# Reshaping a minibinder against adenylate kinase

The target was adenylate kinase from an unclassified Bacteroidota organism.

Target sequence: MLNIIMFGPPGSGKGTQSKKITEQFGFKHLSTGDMLRFEMDQKTELGEKIRTGMDNGEYVSDKLAIQLIKKSIQKNRDKEGFVFDGFPRTKDQAKALDILLEEMHYDISILLALKVPESVLIKRLNERAKISGRGEDQGVEVIKKRLGIYNSKTKPVMDYYKAKNKLRLISGVGSVDDIFYHIHEEIVSLKIK

Starting binder: RETLFDYLDRKEAKGLLRFLAELADDDPEAQPAVQRIAAAIDRGESTADLFRDFFDIYRRVNQ

Predicted starting complex, target first:
């Protein structure tokens, strides 16, 4: 089983690349936000436990995320691997994820981080804002703030996996297929080892 | 049609909002949705649709 963390700034195409990984390699995409929404929408036992635990302060957000991830892995043991998206976002979350996976006899295989020059991201996000008409994507200063937040939040996590020789930077410049070619080669290399 | 979002009491809604504020991670596109939920809680208004709107925005922002 291969477990991949996908990092990419706003406008990098991370979502598109993650979708191609799941389709090409038979991986399951994991997002803690999507998992929480599912439990709440479907009124599951875990959803009820999460809801009632919120009012007495017993839920720490990292424990909640780990519970959601554990359930999703257990439900998807038939998958060739997982793509983690939006978690971990802190060093403590990365450590907790490593502990969970080790207990399940898995690990994180690699963190793949898309690298895109700021000017390219600004251009892409401005074009997206024009098409969508959404005000929240408008303005170079808003975009720069989003990129600054992304960079400051991701650095500790990237340094954590770099120290374990599990960080790989992938150029996010080029066509969708050009970028995916490099991601594909990294994943194939991991499966051979 | 009915979800666990429709059953949140005020304390439960505040607790869930704290988790969502961490998911939003100071993102300027997601933070207004967090603030709308906070305001609705303070005014004693329904939050269920606002929580659902947050997750739609969150998914889009993290693509």

Every structure and every shift in binding described here came from computation, not experiment.

## The first two helices

The first variant, E29Y in the binder's second helix, came out far behind the starting design in the prediction. The glutamate had formed a salt bridge with target R146, which a neutral tyrosine cannot make. The variant could not be placed reliably on the target, however, so the cause remained uncertain.

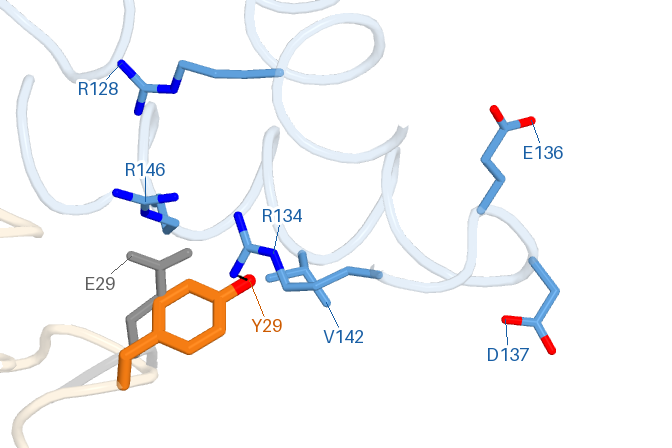
E29Y near target R128, R134 and R146, with the old side chain in gray, the new one in orange and target residues in blue. These views use one predicted model apiece and draw its polar contacts as dashes; only those that persist from model to model count as bonds in the text.

L16H, in the first helix, was predicted to diminish binding sharply. Leucine had rested against target M54, and with histidine no trustworthy complex emerged. A polar ring probably made a poor partner for the greasy methionine.

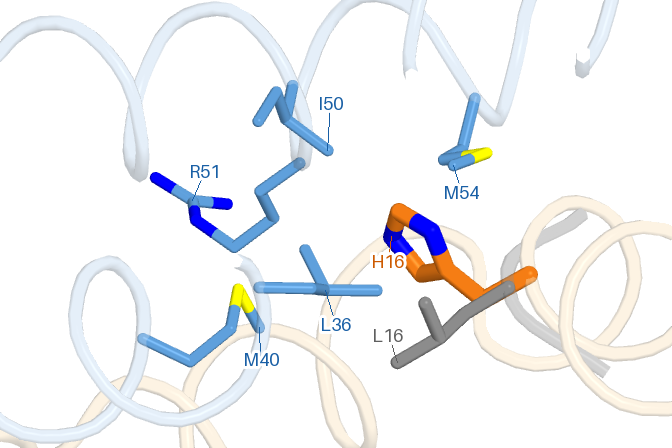
L16H laid onto the earlier design's pose, near target L36, M40 and M54.

## The N-terminal loop and its neighbours

T3H, in the binder's N-terminal loop, was expected to reduce affinity greatly. Threonine had leaned on target D41. The larger ring may have fitted badly there, but the model was too uncertain to show it.

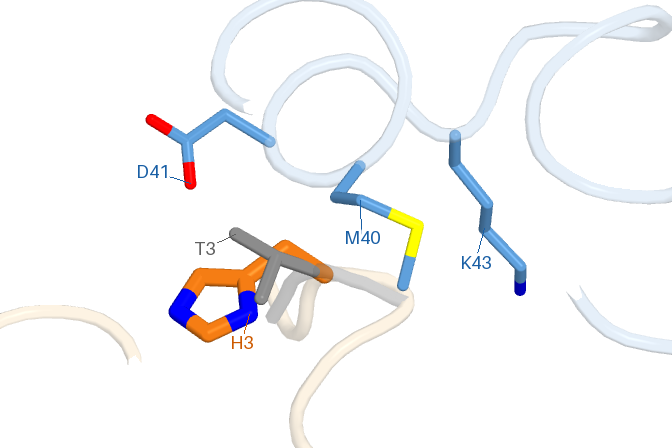
T3H beside target M40, D41 and K43.

Two residues along, F5L fell far behind in the prediction. Phenylalanine had covered target M40, and the variant had no dependable binding mode. Since leucine is also hydrophobic, the ring's size or flat face may have mattered.

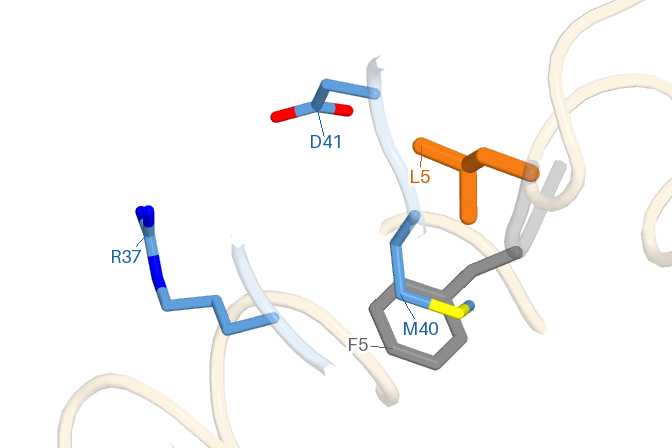
F5L beside target R37, M40 and D41.

E2Y+T3I+Y7F+E12N, spanning the loop and first helix, was predicted to diminish binding severely. Binder E2 had only grazed the target, T3 had touched target D41, and Y7 and E12 had both met target R51, the latter through a salt bridge. With no credible complex, the loss could not be assigned to any one replacement. The starting sequence remained the working design.

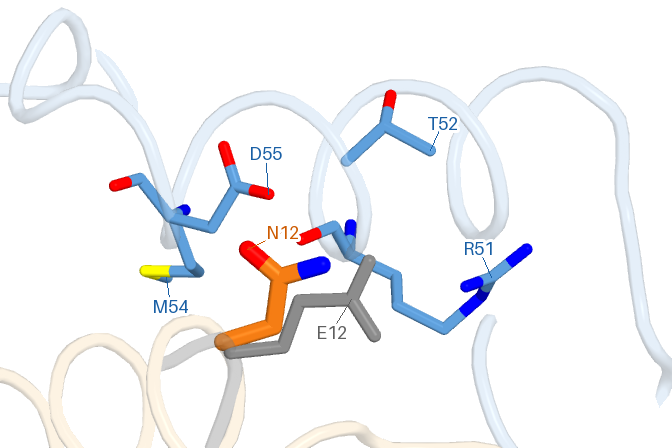
E12N laid onto the earlier design's pose, near target R51, M54 and D55.

Y7K, in the loop, came out ahead in the prediction and entered the working design. Lysine lay along target R51 as tyrosine had, and added a salt bridge to target E48. Its long aliphatic stem and charged tip probably suited this pair of neighbours. The gain came even though binder D27 and E29 lost their bridges to target R146.

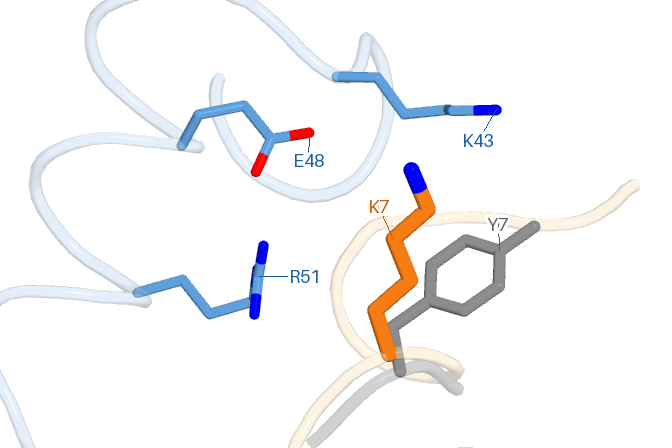
Y7K beside target K43, E48 and R51.

## The two loops

L4M+L8Y+D26E+E29K was expected to reduce affinity steeply and was dropped. Binder L4 had nestled among target M40, K43, G47 and E48, sharing a backbone hydrogen bond with M40, and L8 had touched target M40 and R51. Binder D26 and E29 had made only glancing contact. That cast some suspicion on the leucine replacements, though no reliable structure was available to confirm it.

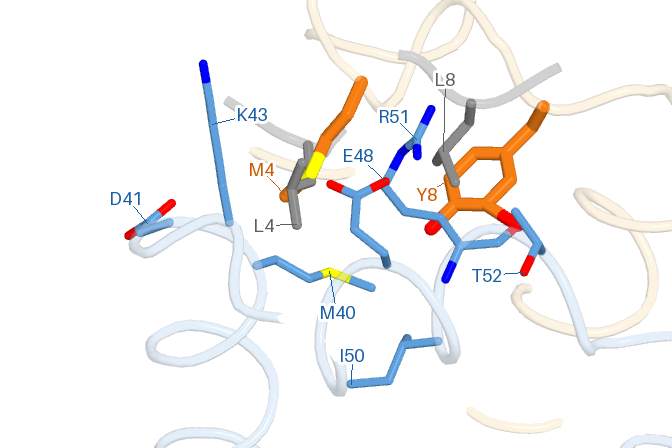
L4M+L8Y near target M40, K43, E48 and R51.

D26P, in the loop between the first two helices, finished about level in the prediction and was not kept. Aspartate had brushed target I149, whereas proline sat against target P10 and Y150. Binder D25 and D27 also gained salt bridges to target R146 and R128, respectively. The contacts did not explain why this brought no benefit.

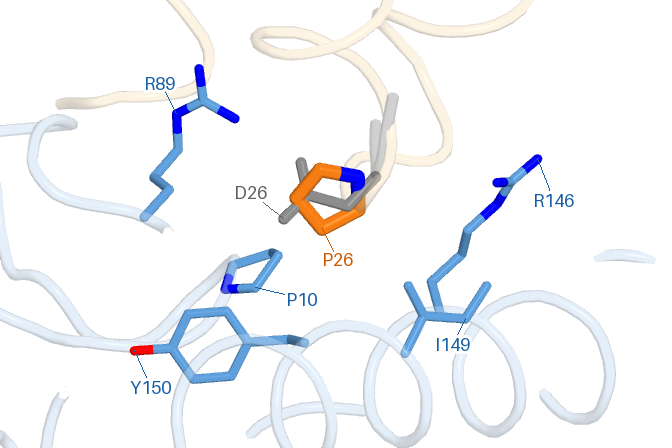
D26P near target P10, I149 and Y150.

Back in the N-terminal loop, L4F was predicted to diminish binding drastically. Leucine's seat between target M40 and E48 gave way to an ill-defined complex. Hydrophobicity alone was apparently not enough at this position, and leucine stayed.

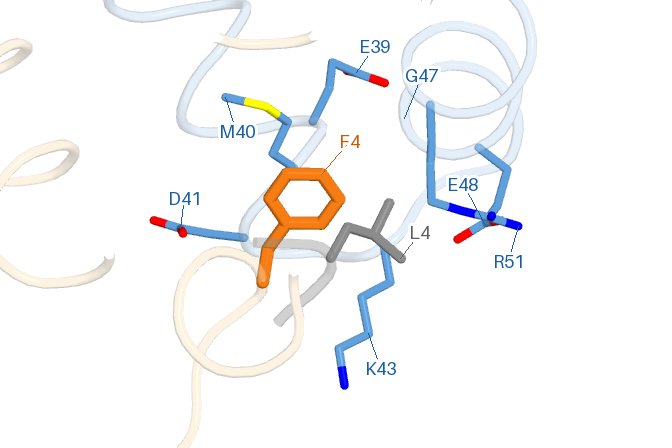
L4F among target M40, K43, G47 and E48.

## Around target L36 and M40

L20Q, in the first helix, left predicted binding essentially unchanged and was not adopted. Leucine had scarcely reached target L36 and glutamine made no lasting contact, so there was probably little to lose.

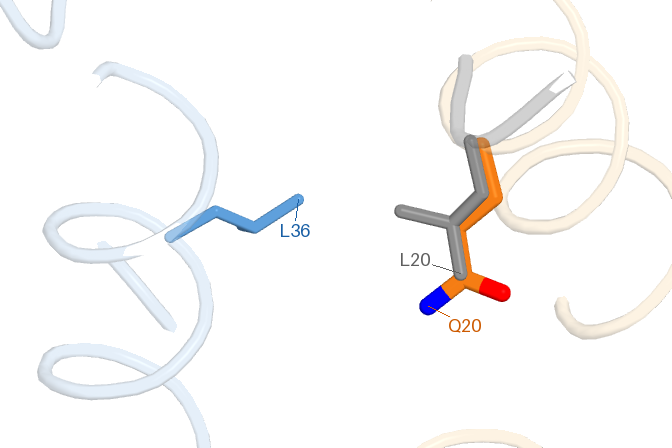
L20Q near target L36.

At the same position, L20E came out behind in the prediction and was set aside. Glutamate likewise found no stable partner, although contacts appeared elsewhere, including a bridge from binder D27 to target R146. Given that glutamine was tolerated, the unpaired negative charge was the likelier cost.

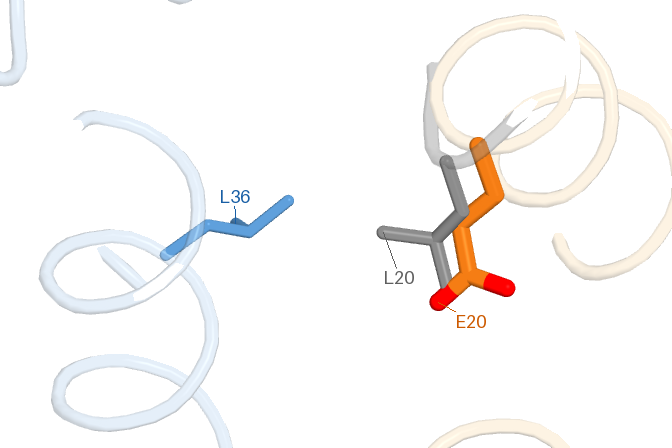
L20E near target L36.

L4W was expected to leave affinity about where it was. Tryptophan preserved leucine's contacts, reached target R51 and hydrogen bonded to the backbone of target K43 and T44. Binder E2 gained a bridge to target K43, while K7 lost its bridge to target E48. Bulk alone therefore could not explain L4F; perhaps the indole NH, which phenylalanine lacks, offset the cost of a ring. The working design kept leucine.

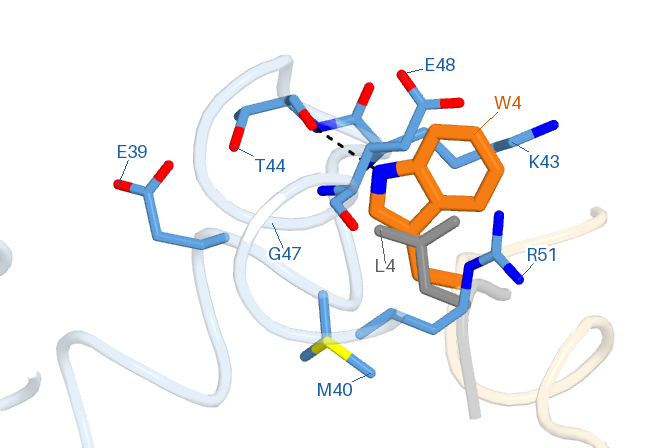
L4W among target M40, K43, T44 and R51.

## Around target D55, D41 and R37

D9S+E12G+G15Q+R59Q was predicted to boost binding, and all four replacements joined the working design. Binder D9 and E12 had both held negative charge near target D55. Serine now hydrogen bonded to that aspartate, and glycine removed the other acid at the price of a bridge to target R51. In the first helix, Q15 reached across target M54 and G57, where glycine had offered almost nothing. In the third, Q59 exchanged a salt bridge with target D34 for hydrogen bonds to both D34 and R37. Relief of repulsion plausibly helped, but no replacement was tested alone.

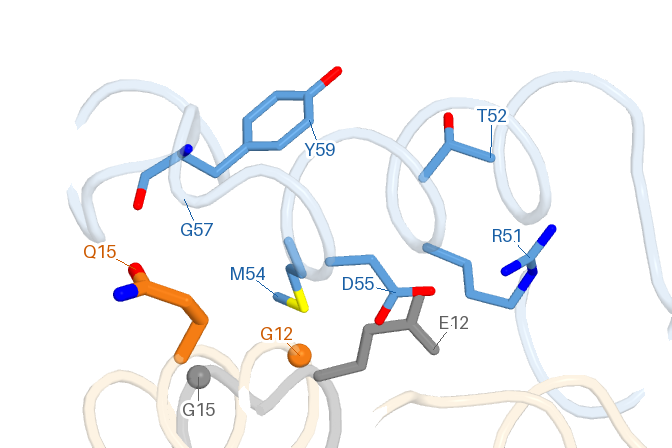
E12G+G15Q near target R51, M54, D55 and G57.

T3Q made no appreciable difference to predicted binding and was not carried forward. Glutamine kept the contact with target D41 and added a hydrogen bond, while binder D27 moved from target R146, which it had by then regained, to R128. The new hydrogen bond may have done little more than replace one to water.

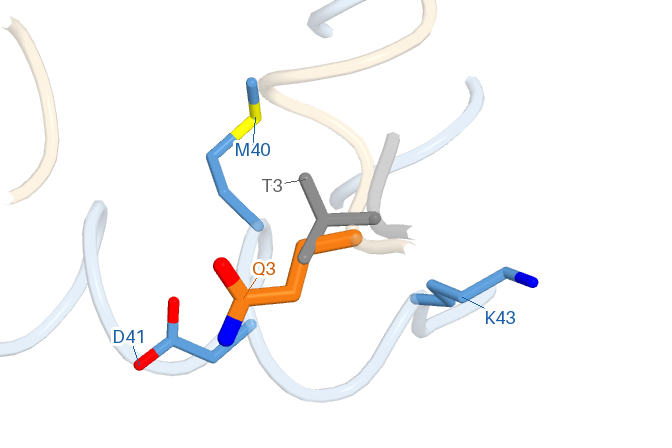
T3Q beside target M40, D41 and K43.

Q15L+D26E+F55L+D56G landed far behind in the prediction and was discarded. Binder L15 still met target M54 and G57 and added Y59, while L55 kept phenylalanine's partners, target G33, L36 and R37. At binder position 26, contact with target I149 and a bridge to K153 gave way to a backbone hydrogen bond with R146. Binder G56 gave up the bridge to target R37 and may also have loosened the third helix. The lost charge pairs were reasonable suspects, though the effects could not be separated.

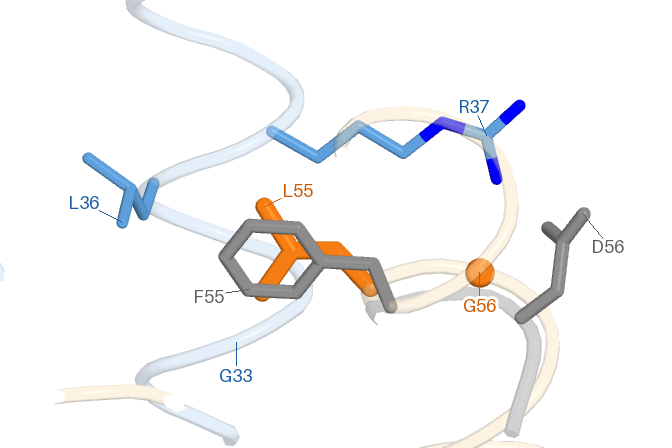
F55L+D56G beside target G33, L36 and R37.

## The target's arginines, from R128 to R51

D27E, in the loop before the second helix, was expected to enhance affinity and was taken into the working design. Aspartate had paired with target R146, whereas glutamate paired with target R128. Binder D25 gained a bridge to target R89, a backbone hydrogen bond with R146 and contact with I149, although binder K11 let go of target D55 and N56. The extra methylene probably let this acidic loop sit more comfortably among the arginines.

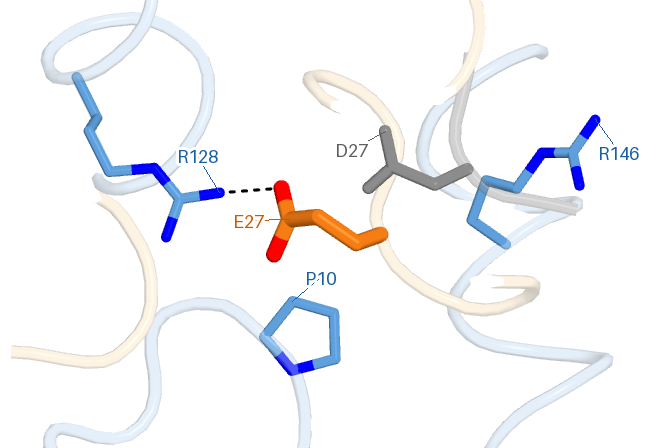
D27E near target P10, R128 and R146.

L4F+K7Y+L23Y+R52F was predicted to diminish binding heavily and was not retained. It removed the lysine that bridged to target E48 and repeated L4F, which had fared badly alone. Binder L23 had only skimmed the target around T32 and R89, as had R52 near target R37. The loop replacements were thus plausible causes, but no convincing complex emerged to settle the matter.

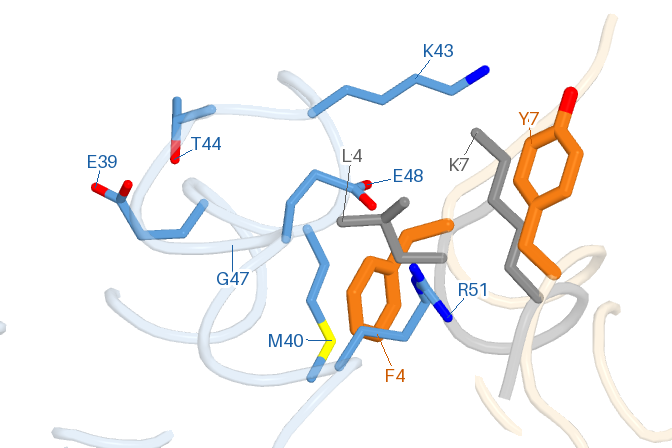
L4F+K7Y near target M40, E48 and R51.

## The whole interface

The best design carried Y7K+D9S+E12G+G15Q+D27E+R59Q. It came out far ahead of the start in the prediction, with a confidently modelled interface.

Final binder: RETLFDKLSRKGAKQLLRFLAELADDEPEAQPAVQRIAAAIDRGESTADLFRDFFDIYQRVNQ

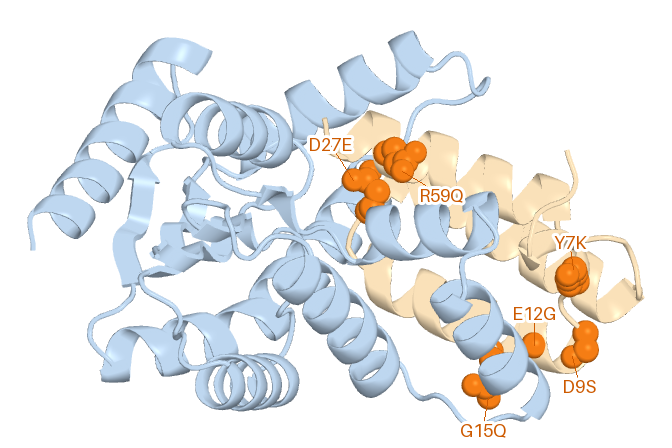
The final complex, with the target in pale blue, the binder in pale orange and side chains that differ from the start as orange spheres.

The predictions favored hydrophobic side chains against target M40 and M54: leucine at binder position 4 (tryptophan was tolerated), phenylalanine at 5 and leucine at 16. Beside them, they favored threonine or glutamine at 3 and a lysine at 7 to meet target E48. Neutral residues at 9 and 12, facing target D55, did well as a group with glutamines at 15 and 59.

Opposite target R89, R128 and K153, the favored design presented an acidic stretch of D25, D26, E27 and E29, with glutamate preferred over aspartate at 27. Binder L8, F19 and F55 supplied further packing, E22 hydrogen bonded to target S61, and D56 paired with target R37, though none of these five was tested alone.

The predictions argued against histidine at binder position 3 or 16, phenylalanine at 4, leucine at 5, glutamate at 20 and tyrosine at 29. Extra contacts were not enough in themselves, since D26P, L4W and T3Q each added some without improving predicted binding.